# Binding a helical face of an HPt domain

The target was a histidine-containing phosphotransfer (HPt) domain protein from Pseudomonadota, and its site posed a problem of mixed chemistry. Aromatic and aliphatic side chains lay beside serines, a threonine, a histidine and several charged residues. A binder had to cover the oily surface while supplying partners for any polar groups that it shielded from water.

Target sequence: MSDPVLNLDKLNAWRQMDPEGGAGFIKKLITIYLSSAPAFQIRIEHAIQAADSDALVRAAHTFKSSASNIGAELLADICRQLEEYGDKNQLSEATELLVEMQNESQRVITALKELLEEC

Starting minibinder, 76 residues: DRKLRREAKKAKRILKKGKKKGKLSKDQEKHVDRLIKALDDSIKALKGEITKEDKKLIIFNIEASQKFINRHIAHL

Structure prediction before any mutation:
Amino acid sequence: MSDPVLNLDKLNAWRQMDPEGGAGFIKKLITIYLSSAPAFQIRIEHAIQAADSDALVRAAHTFKSSASNIGAELLADICRQLEEYGDKNQLSEATELLVEMQNESQRVITALKELLEEC
Amino acid sequence: DRKLRREAKKAKRILKKGKKKGKLSKDQEKHVDRLIKALDDSIKALKGEITKEDKKLIIFNIEASQKFINRHIAHL
Repeated sequence: MSDPVLNLDKLNAWRQMDPEGGAGFIKKLITIYLSSAPAFQIRIEHAIQAADSDALVRAAHTFKSSASNIGAELLADICRQLEEYGDKNQLSEATELLVEMQNESQRVITALKELLEEC
Repeated sequence: DRKLRREAKKAKRILKKGKKKGKLSKDQEKHVDRLIKALDDSIKALKGEITKEDKKLIIFNIEASQKFINRHIAHL
């Protein structure tokens, strides 16, 4: 069995915080994520391609934070590893994680779009 | 960006103080921990160059924290 793509307890905490607005904060968070995630992913890919460790650290840090906010725990951990490899200037190791990052990012996007349809 | 960093630090301080009072439920304390971590991530990001996408996330984290504070902490 694999871990769930999204930690629903974390997402439900956002929904419970704003009962006056219904799903207001969680919809805003998902919308921000969906509009931003392709850019974060591209920044990581370009940083590795350019051998730019500082850019990799900054891009991975932000994508990690965004993924963590929406409960995408595996994606956040992949981003944490990418950030660490950037800190250590280990770009070959970072390159080996790109496919895993891309696959998990797509799984997260699909899951979030399904959640928005159910709202 | 200096204003955003100041606002993030202020929200973090108030959240920590509110948690310390012991009046929050376990679920609320867990969410405070998540808000504090998001604010810490925001503060770190603000030390460097940030994009429009970074800024949107940072502003969301600050606003969410302020709303939690106003609803659950400001009256303690």

Nothing was measured in the lab: the structures were predicted, and each effect was judged from the modelled interface. Each variant carried one or two swaps in the binder and was compared with the parent, the best design at that point. The binder met the target through its helices 2 and 3.

## The contact faces of helices 2 and 3

Set against the starting design, H31Q+D41G came out behind in predicted affinity. On helix 2, H31 had rested against target A13, W14 and M17, while D41 had hydrogen-bonded to target H61 and S65. The variant could not be placed reliably on the target, and neither swap could be blamed individually.

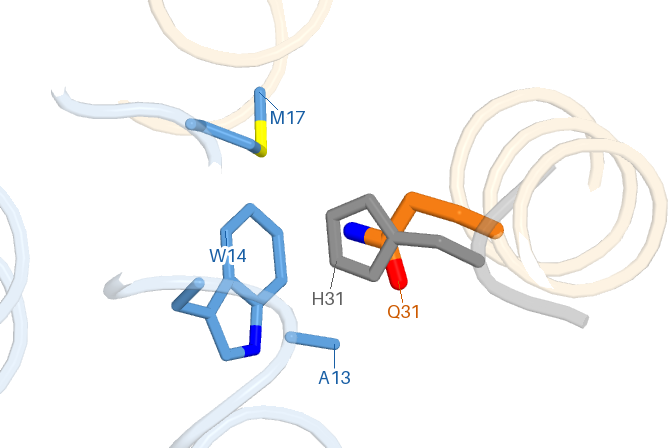
H31Q beside target A13, W14 and M17, with the old side chain in gray, the new one in orange and target residues in blue. Throughout, dashed lines are the polar contacts of just the one model drawn; some don't hold up in repeat predictions, and the text doesn't count them.

The predicted binding outlook for L57F was strongly positive. The leucine on helix 3 had reached only target S65 and S66, whereas phenylalanine kept S66 and extended to target L29, I32, Y33 and F40. The larger ring probably filled nonpolar space that leucine had left open. This variant became the parent.

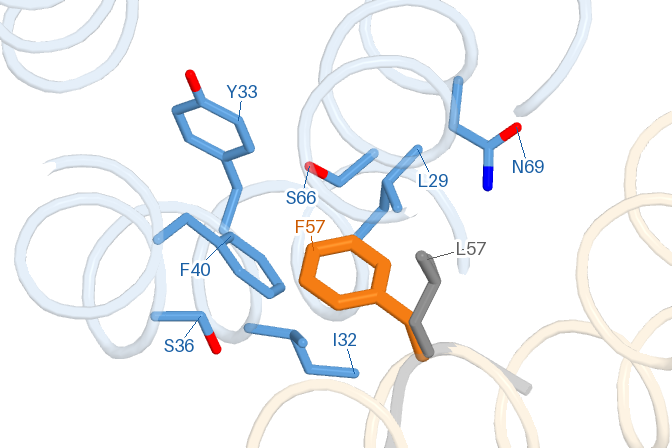
L57F among target L29, I32, Y33, F40 and S66.

With K56E introduced, predicted affinity fell. Lysine and glutamate both merely grazed target I32, S35 and S36, so the contacts did not explain the cost of this charge reversal.

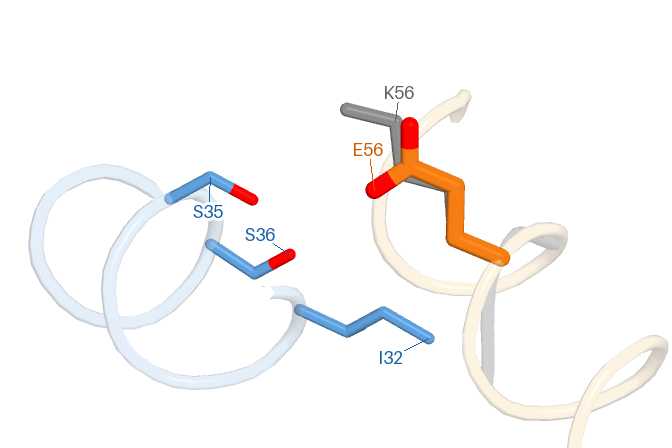
K56E near target I32, S35 and S36.

With D41G alone, modelled binding came out far weaker than for the parent. The aspartate had lain against target H61 and S65, with a backbone hydrogen bond to the first and another hydrogen bond to the second. Glycine held no steady contact, and the salt bridges from binder K44 to target E83 and from binder D54 to target R43 also disappeared. D41 seemed to steady a wider polar network, and glycine may also have loosened the helix.

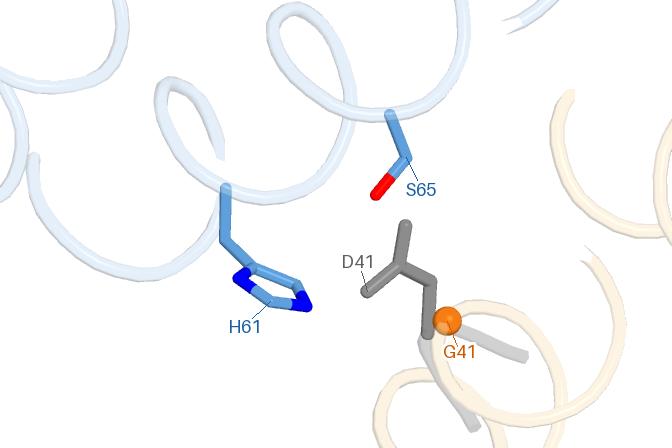
D41G with target H61 and S65.

The A64M variant was predicted to bind far more weakly than the parent. Alanine had sat against the rings of target W14 and F25, and with methionine no dependable binding arrangement emerged. There was probably too little room for a long side chain, even a hydrophobic one.

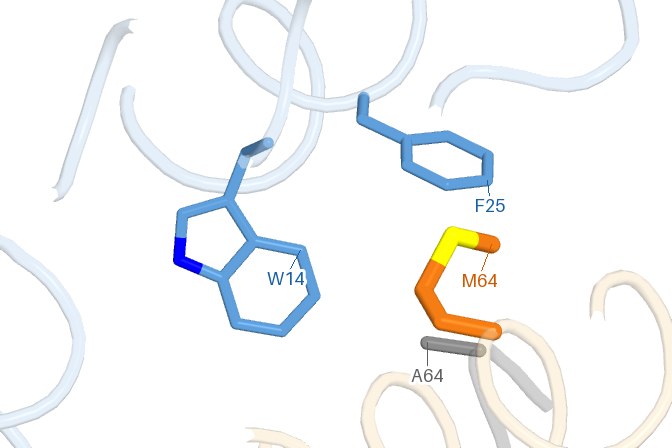
A64M beside target W14 and F25.

Swapped into the parent together, D41G+A64M severely impaired predicted binding. The pair altered both the polar contact with target H61 and S65 and the close fit against target W14 and F25, and the binder's placement was uncertain. Each swap had been costly alone, and neither rescued the other.

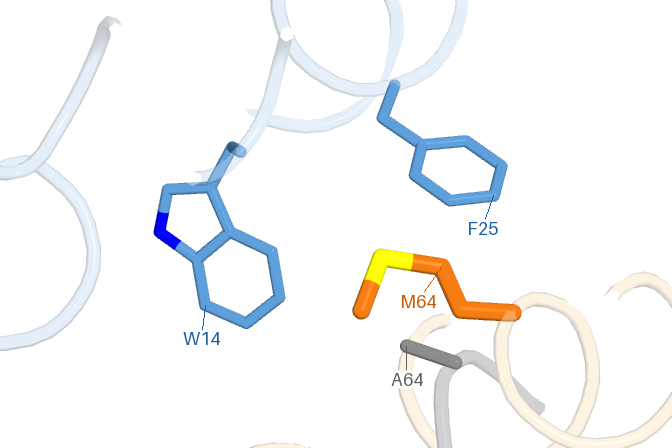
A64M, from the D41G+A64M variant, with target W14 and F25.

## Helix 3 and the surrounding polar contacts

The F57Y variant came out far behind the parent in computed affinity. Tyrosine kept target I32 and S66 but lost L29, Y33 and F40. The hydrogen bonds from binder D41 to target H61 and from binder D54 to target T62 went too. Burying a hydroxyl without a partner is costly, which may explain why so small an addition disturbed the fit.

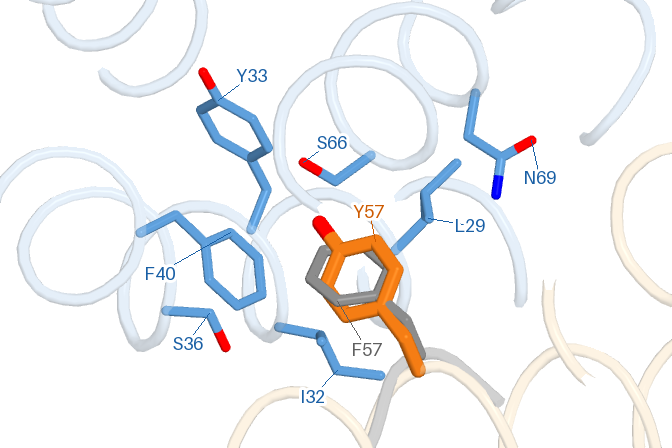
F57Y among target L29, I32, Y33, F40 and S66.

For H31N+E53P, the predicted outlook was negative. Binder position 31 kept target M17 but lost W14, while proline gave up the glutamate's contacts with target S36, A39 and F40. The binder also shifted on the target. Proline lacks the backbone NH used in helical hydrogen bonds and may have distorted helix 3, but the effects of the two swaps were not separated.

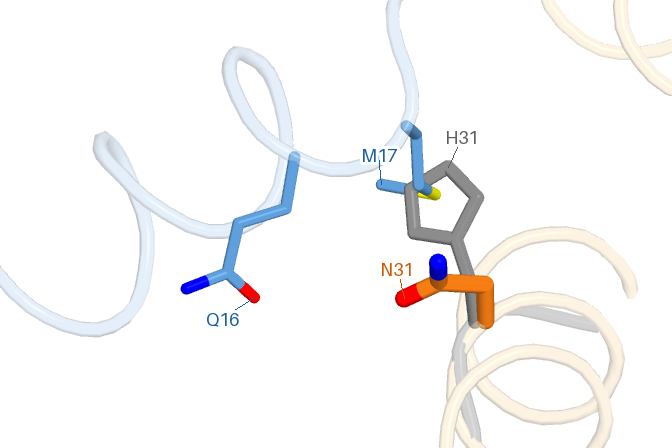
H31N near target Q16 and M17, with the old binder overlaid on the new pose.

With D54K introduced, modelled affinity fell sharply. Aspartate had formed a salt bridge with target R43 and a hydrogen bond with target T62. Lysine made neither and only brushed target F40 and S65, while binder D41 lost its hold on target H61. Placing a positive charge near the arginine was the likely problem.

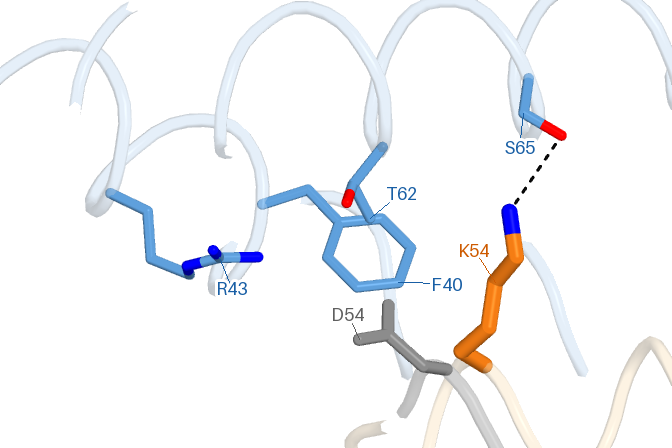
D54K with target F40, R43, T62 and S65.

With D27M+N61L, predicted binding came out much weaker than for the parent. Binder D27 had scarcely reached target M17, whereas binder N61 had hydrogen-bonded to target N69. Leucine's side chain cannot make that bond, a plausible cause, but the variant had no reliable placement and neither swap was tried alone.

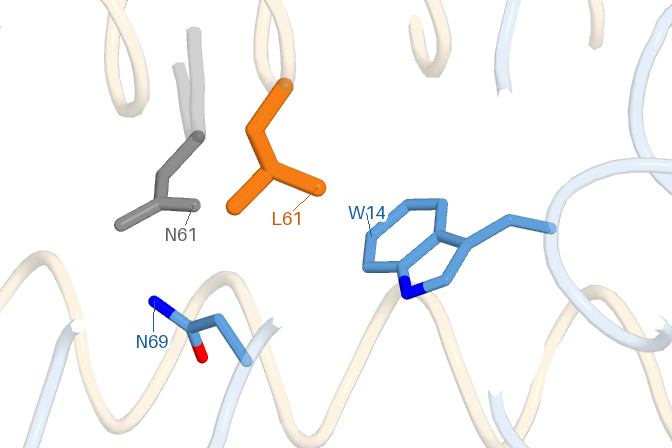
N61L beside target W14 and N69.

The E53Q variant was expected to bind far more weakly than the parent. Glutamate had lain against target S36, A39 and F40. Glutamine formed new hydrogen bonds to target S36 and the backbone of target I32, but the binder shifted, separating its H31 from target W14 and its R34 from target K10. The amide, which can donate hydrogen bonds, may have favored a local arrangement that suited the whole interface less well.

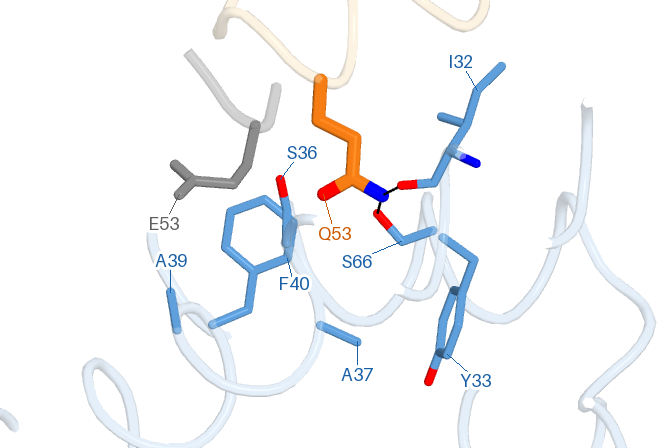
E53Q among target I32, S36, A39 and F40.

Placed in the parent, D54E+F57L impaired modelled binding. Glutamate preserved the bonds to target R43 and T62 and added contact with target F40, while leucine retained only target S66 from the ring's contacts. The smaller side chain at position 57 was the likelier cause, given the earlier gain from L57F.

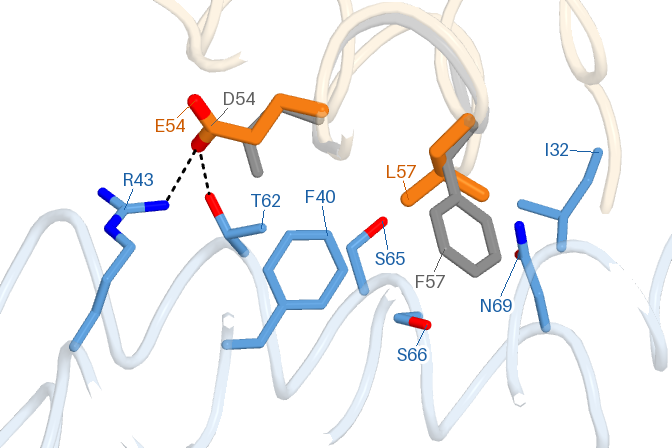
D54E+F57L with target I32, F40, R43, T62 and S66.

In predicted affinity, F57L+N61L finished far behind the parent. The swaps removed both the ring that had reached toward target L29 and F40 and the amide that had bonded to target N69, and no trustworthy complex resulted. Both variants containing N61L had thus fared very poorly, which cast suspicion on that swap without isolating it.

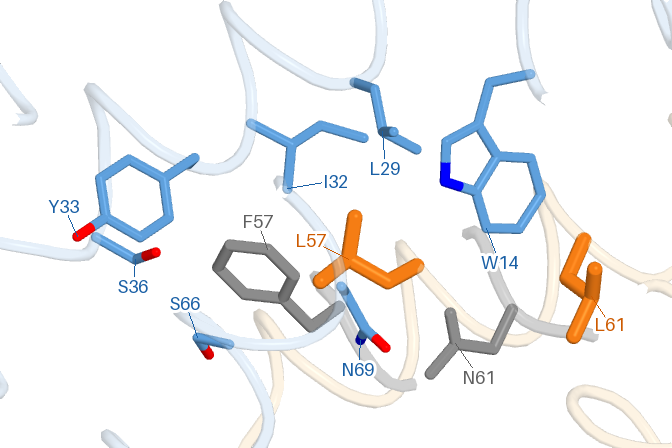
F57L+N61L with target W14, L29, I32, Y33, S66 and N69.

## Helix 2 at the tryptophan and methionine patch

The computed binding outlook for R34I was positive. Arginine had lain against target K10, whereas isoleucine settled onto target W14 and M17. Nearby, binder L35 gained target M17, and binder H31 lost target W14 but formed a hydrogen bond with target Q16. The swap probably helped by trading a pairing of like charges for hydrophobic packing. The parent now carried R34I+L57F.

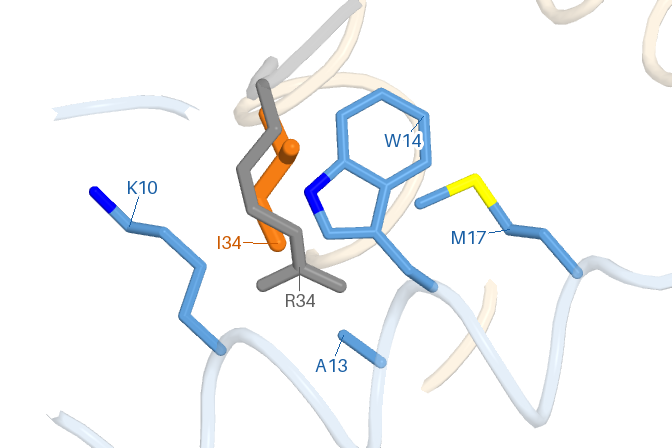
R34I with target K10, A13, W14 and M17.

## Around target H61 and T62

With D41P introduced, predicted affinity dropped. Proline still touched target S65 but lost the hydrogen bonds to that residue and to target H61. New contacts from binder F60 to target F25 and from binder F68 to target M17 did not make up the difference. As with glycine, both the missing bonds and a less stable helix could have contributed.

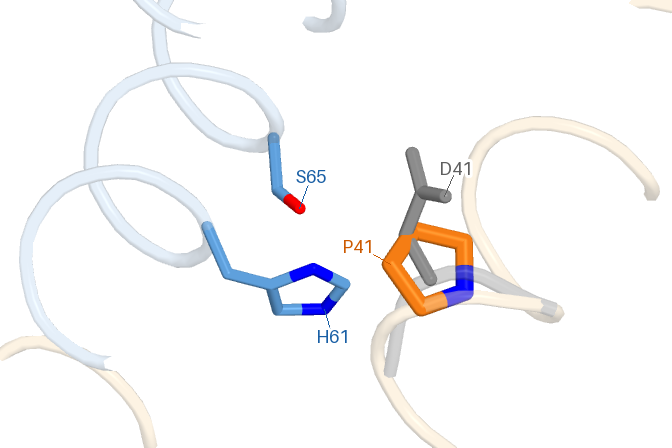
D41P beside target H61 and S65.

With D54E alone, modelled binding came out about equal to that of the parent. The longer acid kept the salt bridge to target R43 and the hydrogen bond to target T62. It also reached target F40, while binder T51 lost contact with target R43. Charge appeared to matter more than length here, and the parent stayed unchanged.

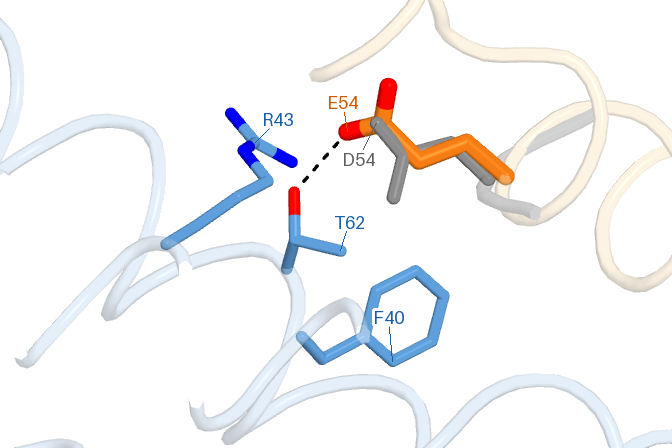
D54E with target F40, R43 and T62.

The A45I+D54E variant was predicted to bind more strongly than the parent, and replaced it. Alanine on helix 2 had hardly reached target H61 and T62, but isoleucine packed against both, while the glutamate made the same contacts as it had alone. Binder F57 lost target L29 and I32 and gained S65 and N69. Since D54E alone had been neutral, the gain probably came from isoleucine filling a gap, though it may have depended on the pairing.

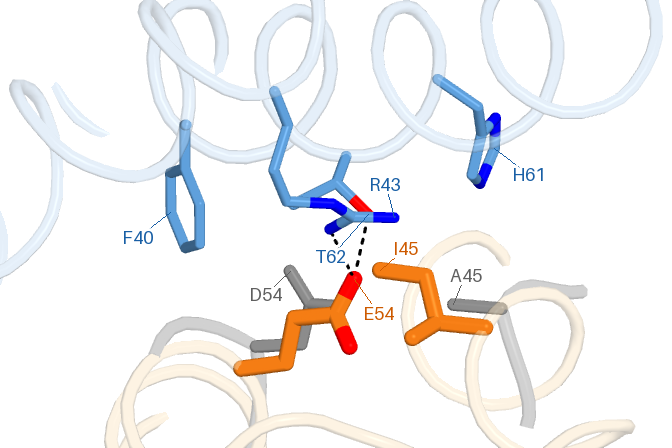
A45I+D54E with target F40, R43, H61 and T62.

## The interface as a whole

The best design carried R34I+A45I+D54E+L57F. Its interface was modelled with confidence, and its predicted binding was far better than that of the starting design.

Final sequence: DRKLRREAKKAKRILKKGKKKGKLSKDQEKHVDILIKALDDSIKILKGEITKEEKKFIIFNIEASQKFINRHIAHL

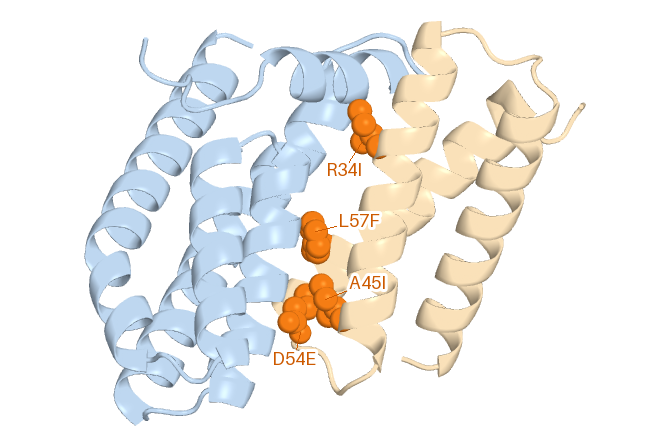
The final complex, with the target in pale blue, the binder in pale orange and side chains that differ from the start as orange spheres.

The predictions favored hydrophobic bulk at selected binder positions. Phenylalanine at 57 gave the largest gain and outperformed leucine and tyrosine, although its partners varied and ended as target S65, S66 and N69. Isoleucine suited position 34, against target W14 and M17, and position 45, against target H61 and T62. Binder F60, never swapped, covered target W14, F25, K28, L29 and I32.

Among the binder's polar residues, the predictions favored aspartate at 41 for target H61 and S65, either acid at 54 for target R43 and T62, and glutamate at 53. Lysine did better than glutamate at 56 for unclear reasons, and the case for keeping binder H31 and N61 rested on paired swaps. The choices to avoid in the binder were glycine or proline at 41, glutamine at 53, a positive charge at 54, a ring hydroxyl at 57, and a long side chain such as methionine in place of alanine at 64.